# Mutating a minibinder against diacetyl reductase

The target is diacetyl reductase [(S)-acetoin forming], or possibly one domain of it. Its binding site is a largely helical surface where many acidic side chains lie among small hydrophobic patches.

Target sequence: MFNLKGQVALVTGGASGIGRGISECLFEGGAKVIIGGISEEKGQQAAKELNGDFFKLDVRDTSQIQQVIDQVVEKYGKIDILVSNAGVYPQINIENLTEADWDYVQDVNLKGTFFVTQAVLKVMKQQQYGRVIVTSSVTGPNTGYPGWSHYGASKAGQLGFVRSAALEYAKYGITVNAIQPGNILTEGLEEQGDDYLEGVRKIIPTHKLGIPEDIGYAVVFFSSKEAEFITGQALIIDGGQVLPEEPSGIL

Starting minibinder, 64 residues: MNPEAEQAYKFFVAKFKEFAGFLEANEGKEDSDIYEQRFEVRYQRLMRAYNRFLRELEEEAEEQ

Predicted structure:
């Protein structure tokens, strides 16, 4: 079940953190994994380790998006799976948030997701097959946090896009879904230190932070042919963190 | 080794290096639940890579 052999997957931001976990799980599922990202060093290394490929891709650059998608199709003949995972999250309180800070986050997280997905959906429509997975978050759609008003807006906006795209493309054998990670134990989060991580762990009902593979396994499922009846949906993957009405609901 | 087994071996070696680096960087920090989770995650990644490599070797042997 959930065999991805013979499939081509493009993962934006697929070299590190959650994106790396997604890329590794798709690789283990048998897919050819193509990483699009801005760090050439991290991207090339990840591609090498996964027997995949890397294309430099800044999702803010719509001409580069089209160029990369064309190159992928030329080299691999198709794109079966898109994981739109590239994102940024600079923490800036509203009173200090400039128009440029706002535009930066929206340009990467919301506009970038839209245009990468648009370019890939054109390919998938010709194929009459596709799986699109958007990395959203619990922050924005379900919760808030000081300094992430712009980030939360972008992540909630992604869910609105997913619903409309799912309806427009369902008749072409394409599904469009989102994943909404909670607190995931990445190298970046580990750099916050063990005291911080322990504090986060205590507010999660499973008593463990998530790991990139927790996201990656869900992505493999949504990417599979078996998931053809699931579209326009968003899955929270957070160990139950957003479910309690208040802290005493965590045992 | 065939190309699939060789790639599985290279992936296993990469995970082994990651695990060893984690152990070195965290020496003296072994007394917490969060360390236990960080250790378990890396151990499971290593074992999954190892088991995949063994499966590729077994499949190669069966094809001969």
């Amino acid at each position: 079940m959930f065999n991805l052999k013979g499939q081509v997957a493009l993962v934006t931001g697929g070299a590190s953190g959650i994106g790396r976990g997604i890329s590794e799980c798709l690789f283990e599922g048998g897919a050819k994994v193509i990483i699009g990202g801005i760090s050439e060093e991290k991207g090339q290394q990840a591609a090498k380790e996964l027997n995949g490929d890397f294309f430099k891709l800044d999702v803010r650059d719509t001409s580069q998006i089209q160029q990369v998608i064309d190159q992928v199709v030329e080299k691999y003949g198709k794109i079966d799976i898109l994981v739109s995972n590239a994102g940024v999250y600079p923490q800036i309180n509203i009173e200090n948030l400039t128009e440029a800070d706002w535009d930066y986050v929206q340009d990467v997280n919301l506009k970038g997701t839209f245009f990468v997905t648009q370019a890939v959906l054109k390919v998938m429509k010709q194929q009459q097959y596709g799986r699109v997975i958007v990395t959203s978050s619990v922050t924005g759609p379900n919760t808030g946090y000081p300094g992430w008003s712009h980030y939360g807006a972008s992540k909630a906006g992604q869910l609105g896009f997913v619903r409309s795209a799912a309806l427009e493309y369902a008749k072409y054998g394409i599904t469009v879904n989102a994943i909404q990670p909670g607190n995931i134990l990445t190298e970046g989060l580990e750099e916050q230190g063990d005291d911080y991580l322990e504090g986060v762990r205590k507010i999660i009902p499973t008593h463990k932070l998530g790991i990139p593979e927790d996201i990656g396994y869900a992505v493999v499922f949504f990417s599979s042919k078996e998931a053809e009846f699931i579209t326009g949906q968003a899955l929270i993957i957070d160990g139950g963190q957003v479910l309690p009405e208040e802290p005493s609901g965590i045992l | 080794m065939n190309p699939e087994a060789e790639q599985a071996y290279k992936f296993f070696v990469a995970k082994f290096k990651e695990f060893a680096g984690f152990l070195e960087a965290n020496e003296g920090k072994e007394d917490s639940d969060i360390y236990e989770q960080r250790f378990e995650v890396r151990y499971q990644r290593l074992m999954r890579a190892y088991n995949r490599f063994l499966r590729e070797l077994e499949e190669e042997a069966e094809e001969q």

The binder uses two helices. Helix 1 lies against target Glu24, Phe27 and Glu49 to Asn51. Helix 2 runs from the region of target Leu185, Asp194 and Leu197, past Ile211 and Glu213, toward Glu28.

All structures and outcomes here are computed predictions, and none has been measured in a lab. Each variant is compared with its parent, the best design so far, and every mutation is in the binder.

## Variant 1

With Lys15 to Tyr and Arg48 to Asn in place, the binder is predicted to underperform the parent. On helix 1, Lys15 forms a salt bridge with target Glu24, although it sits near the like-charged Arg20. On helix 2, Arg48 bridges target Glu28 and Glu213. Neither replacement is charged, so lost ion pairs are a plausible cause, but the variant cannot be placed reliably on the target. The parent stays.

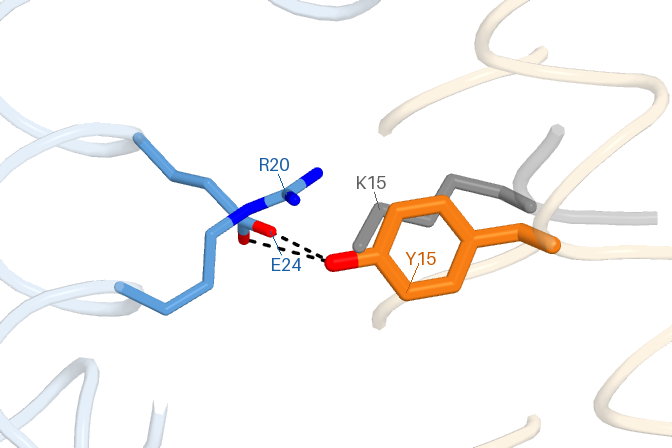
Lys15 to Tyr near target Arg20 and Glu24, with the old side chain in gray, the new one in orange and target residues in blue. The close-ups each come from a single predicted structure, whose polar contacts are dashed; the description keeps to bonds found in a majority of the models.

## Variant 2

After Arg42 to Gln and Arg52 to Gln, the binder is expected to bind about as before. Both positions are on helix 2. Gln42 gives up a salt bridge to target Glu190 and finds no lasting partner. Arg52 rests on target Phe27, whereas Gln52 only grazes Glu28. Elsewhere, binder Phe11 gains contact with target Glu28, and binder Arg38 stops packing against Glu190. Neither mutated arginine seems essential here, but the mutations are not kept.

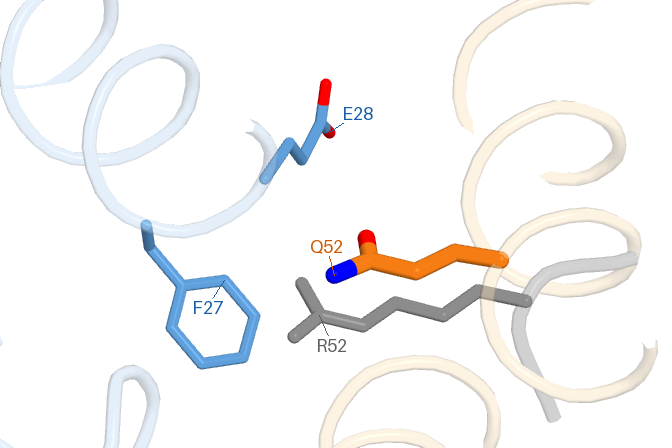
Arg52 to Gln beside target Phe27 and Glu28.

## Variant 3

Predicted binding after Gln7 to Lys and Arg45 to Leu is weaker. Gln7, early in helix 1, contacts target Phe27 and Asn51 and hydrogen-bonds to the backbone of Glu49. Arg45, on helix 2, lies against target Glu213 in a salt bridge that leucine cannot form. That loss could explain the result, but the variant's placement is uncertain and the two effects cannot be separated. Both mutations are dropped.

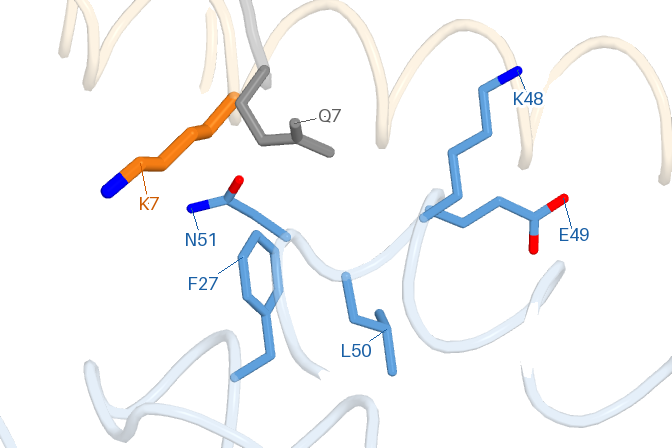
Gln7 to Lys with target Phe27, Glu49, Leu50 and Asn51.

## Variant 4

With Asp33 to Ser and Arg52 to Lys in place, the modelled binder appears to match the parent. Asp33, early in helix 2, pairs with target Arg201 but sits close to the negative Glu198. Ser33 hydrogen-bonds to both, so giving up an attraction and a repulsion together may be an even trade. Lys52 keeps arginine's charge and its contact with target Phe27. The starting design remains the parent.

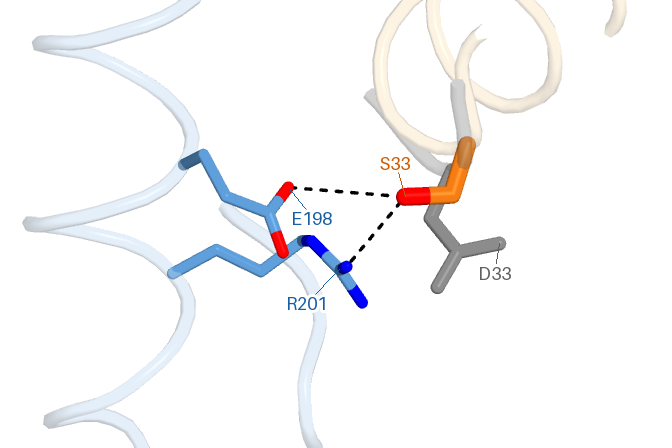
Asp33 to Ser with target Glu198 and Arg201.

## Variant 5

After Phe11 to Tyr and Gln37 to Phe, the binder is predicted to bind tighter. On helix 1, Tyr11 keeps a ring against target Phe27 and Leu50 and exchanges contact with Glu24 for packing and a hydrogen bond with Glu28. On helix 2, Phe37 loses glutamine's hydrogen bond to the backbone of target Leu209, but covers Leu209 and Ile211 as well as Leu185 and Lys208.

A hydroxyl suits a neighbouring carboxylate, and a ring suits a nonpolar patch, so either mutation could be responsible. Binder Asp33 also loses its interactions with target Glu198 and Arg201. This variant becomes the parent.

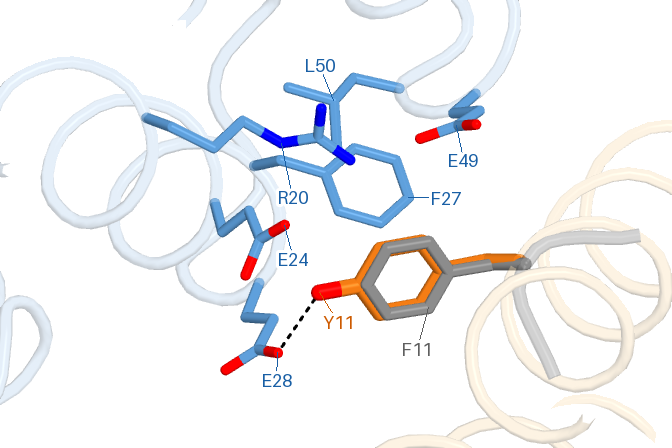
Phe11 to Tyr among target Glu24, Phe27, Glu28 and Leu50.

## Variant 6

Computed binding after Arg45 to Gln and Arg52 to Ile is weaker. Gln45 still lies against target Glu213, but a hydrogen bond replaces the salt bridge. Arg52 touches target Phe27 and Glu28 in this parent, while Ile52 reaches only Glu28. Binder Arg42 also loses its bridge to target Glu190. Together with variant 3, this suggests that charge matters at position 45, though neither variant isolates it. The parent is retained.

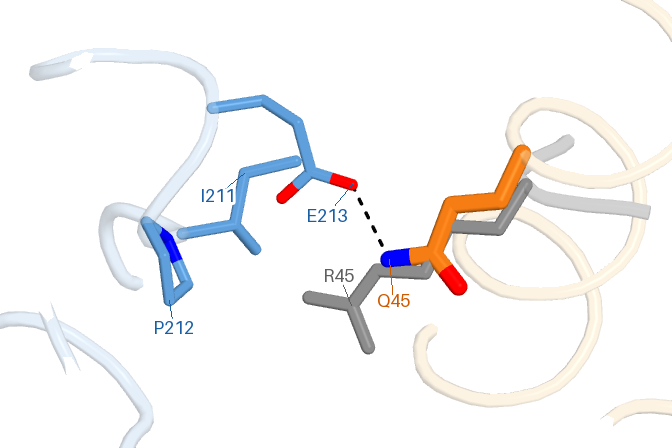
Arg45 to Gln next to target Ile211, Pro212 and Glu213.

## Variant 7

With Tyr11 to Ser and Glu59 to Gln in place, the binder is predicted to fall short of the parent. Serine keeps a hydroxyl but lacks the ring that spans target Phe27, Glu28 and Leu50. Glu59, late in helix 2, has no stable target contact in the parent, which makes the missing ring the likelier cause. No dependable binding arrangement emerges to confirm this, and neither mutation is kept.

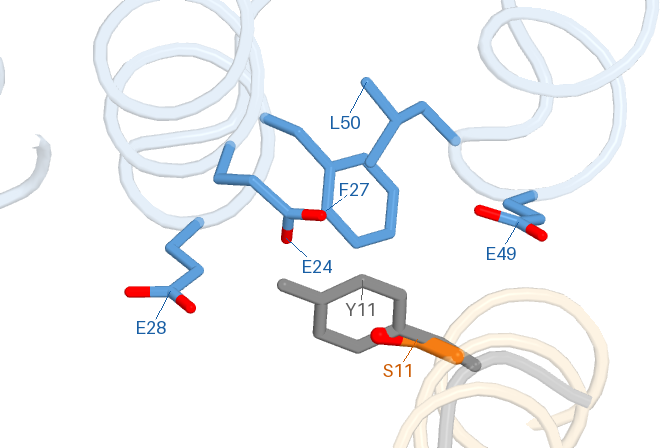
Tyr11 to Ser with target Phe27, Glu28 and Leu50.

## Variant 8

After Ala14 to Leu and Arg38 to Met, the binder is expected to bind more tightly. On helix 1, Leu14 meets target Glu49 as alanine does, with a larger side chain. On helix 2, Arg38 has salt bridges to target Glu190 and Asp194, whereas Met38 only brushes Leu185 and Glu190. Binder Glu18 no longer sits near target Glu49, which may ease repulsion, but the contacts do not fully explain the gain. Both mutations carry forward.

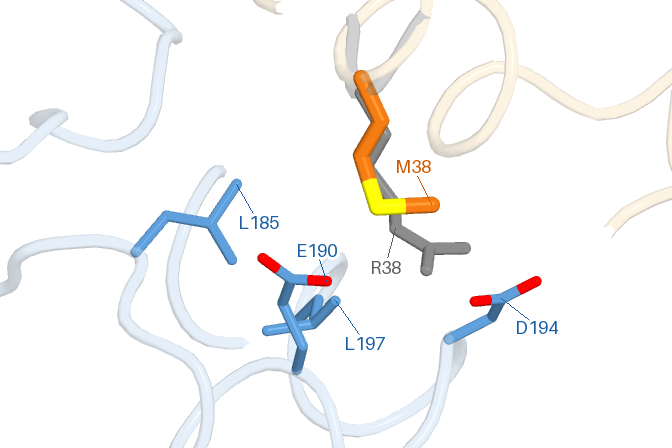
Arg38 to Met with target Leu185, Glu190, Asp194 and Leu197.

## Variant 9

Predicted binding after Lys15 to Tyr and Met38 to Thr is far weaker. Tyrosine removes the charge that pairs with target Glu24. Threonine replaces a methionine that makes only light contact, and its branched side chain is less suited to a helix. The new contacts cannot be modelled with confidence. Both variants carrying Tyr15 fare poorly, which points toward a role for Lys15, although each has a second mutation. The parent is unchanged.

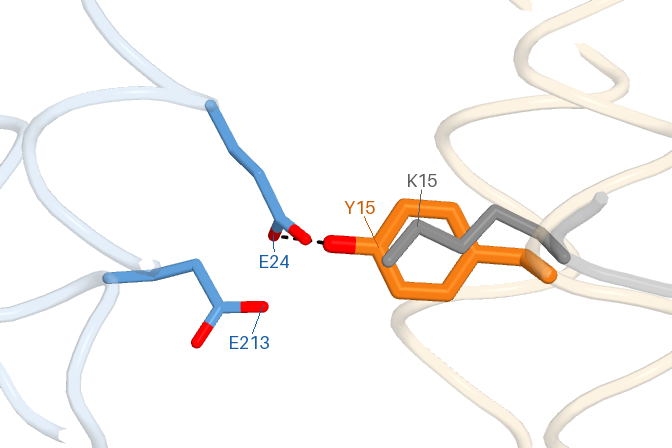
Lys15 to Tyr with target Glu24 and Glu213.

## Variant 10

With Gln7 to Ser and Arg48 to Tyr in place, the modelled binder appears to underperform the parent by a wide margin. Ser7 preserves the contact with target Asn51. Arg48 has salt bridges to target Glu28 and Glu213 and a hydrogen bond to Tyr217, while Tyr48 merely leans on Glu28. A neutral ring probably cannot replace a cation shared between two acids.

Binder Phe37 also loses target Ile211. New contacts from binder Tyr11 to target Glu24 and from binder Asp33 to target Arg201 evidently do not compensate. The variant is discarded.

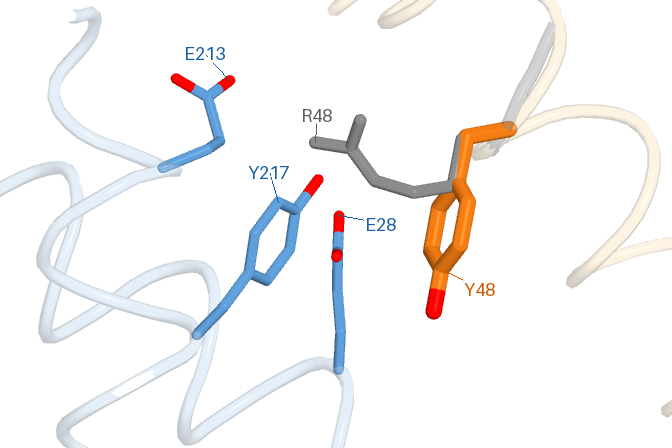
Arg48 to Tyr among target Glu28, Glu213 and Tyr217.

## Variant 11

After Ile34 to Met and Arg52 to Leu, the binder is predicted to bind tighter. On helix 2, Met34 keeps target Asp194 and Leu197 but leaves Glu198, and Leu52 keeps target Glu28 but leaves Phe27. These local changes offer no clear explanation. The benefit may be indirect, since binder Arg48 now also packs against target Glu213 and Tyr217. This variant is the new parent.

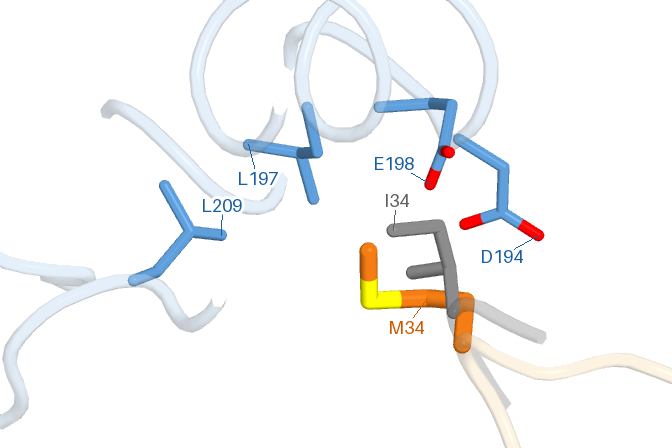
Ile34 to Met near target Asp194, Leu197 and Glu198.

## Variant 12

Modelled binding after Leu14 to Phe and Phe37 to Glu is weaker. Phe14 retains the contact with target Glu49. Glu37 forms a salt bridge with target Arg201 but abandons Leu185, Lys208, Leu209 and Ile211. One ion pair is probably poor compensation for uncovering that largely nonpolar patch, even with binder Met38 now resting on target Glu190. Neither mutation carries forward.

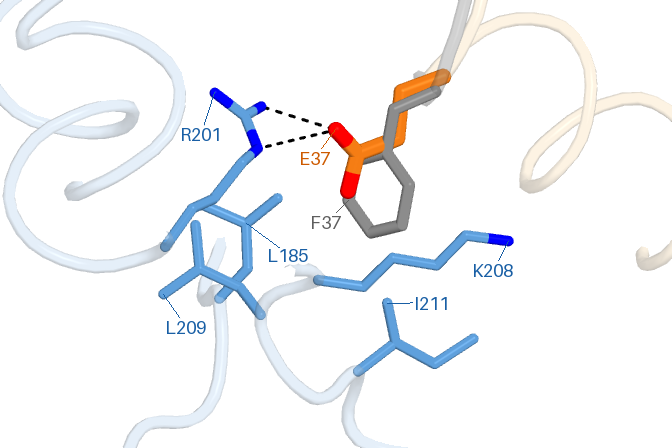
Phe37 to Glu with target Leu185, Arg201, Lys208, Leu209 and Ile211.

## Variant 13

With Gln7 to Ser and Phe37 to Leu in place, the binder is predicted to roughly match the parent. Ser7 keeps target Asn51 and adds a hydrogen bond to it. Leu37 holds target Leu185 and picks up Leu197 in place of Lys208, Leu209 and Ile211. Nearby, binder Asp33 pairs with target Arg201, and target Asp194 exchanges its contact with binder Met34 for a hydrogen bond involving Asp33.

Position 37 seems to accept a smaller hydrophobic residue, though the added polar contacts could mask a cost. The parent stays.

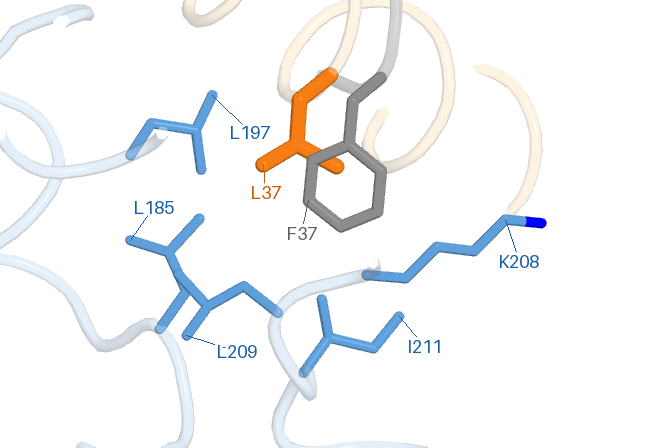
Phe37 to Leu with target Leu185, Leu197, Lys208, Leu209 and Ile211.

## Variant 14

After Met34 to Pro and Leu52 to Ser, the binder is expected to bind more loosely. Pro34 touches target Asp194 but loses Leu197, and Ser52 no longer holds Glu28. Binder Arg48 also loses the packing against target Glu213 and Tyr217 that appears in variant 11. Smaller side chains cover less surface and proline can distort a helix, so either mutation may contribute. Both are dropped.

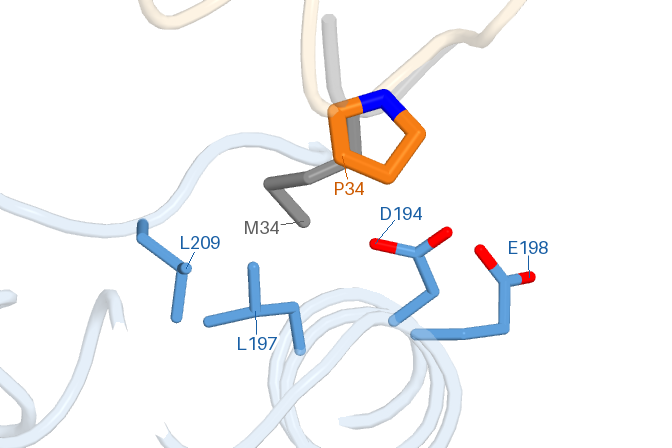
Met34 to Pro beside target Asp194, Leu197 and Glu198.

## Variant 15

Predicted binding after Met34 to Ile and Ala61 to Leu is about the same. Ile34 contacts target Asp194 and Leu197 just as methionine does. Position 61, at the far end of helix 2, makes no lasting target contact with either side chain. Restoring isoleucine at no evident cost hints that Leu52 matters more to the gain in variant 11. The parent is retained.

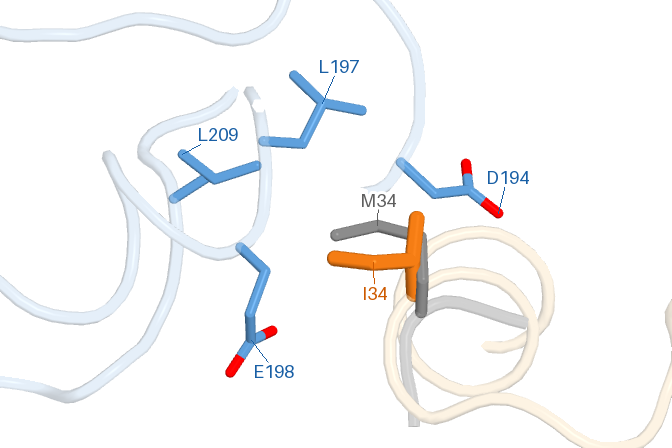
Met34 to Ile beside target Asp194, Leu197 and Glu198.

## The resulting design

The best design is variant 11, whose predicted binding is far better than the start's and whose interface is modelled with confidence. It carries Phe11 to Tyr, Ala14 to Leu, Ile34 to Met, Gln37 to Phe, Arg38 to Met and Arg52 to Leu. In its final model, binder Met38 rests on target Leu185, and binder Glu56 and Glu59 pair with target Lys5.

Final sequence: MNPEAEQAYKYFVLKFKEFAGFLEANEGKEDSDMYEFMFEVRYQRLMRAYNLFLRELEEEAEEQ

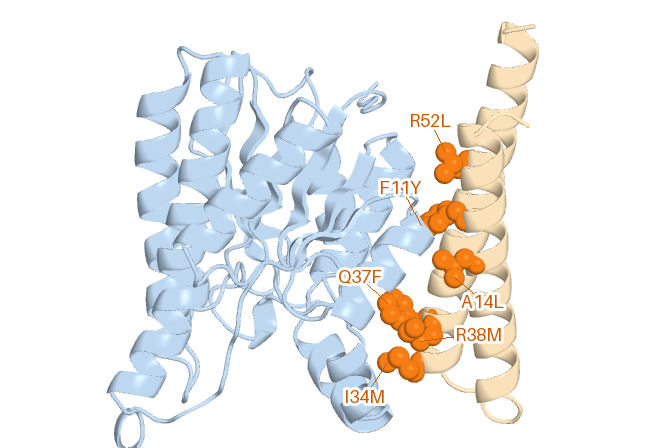
The whole final complex, with the target in pale blue, the binder in pale orange and side chains that differ from the start as orange spheres.

## What this target wants from a binder

Because the mutations come in pairs, preferences at single positions are inferences. The predictions favor two hydrophobic anchors on the binder. One is tyrosine at position 11, covering target Phe27 and Leu50 and hydrogen-bonding to Glu28. The other is phenylalanine, or perhaps leucine, at position 37, over the patch around target Leu185.

They also favor positive charge at three binder positions: Lys15 opposite target Glu24, Arg45 opposite Glu213, and Arg48 between Glu28 and Glu213. Salt bridges are not equally valuable, since those from binder positions 33, 38 and 42 appear dispensable. Nonpolar side chains fit the supporting positions, with leucine at 14 and 52, methionine at 38, and methionine or isoleucine at 34.

The predictions disfavor designs that neutralize binder position 15, 45 or 48, remove the ring at 11, put an acid at 37, or combine proline at 34 with serine at 52.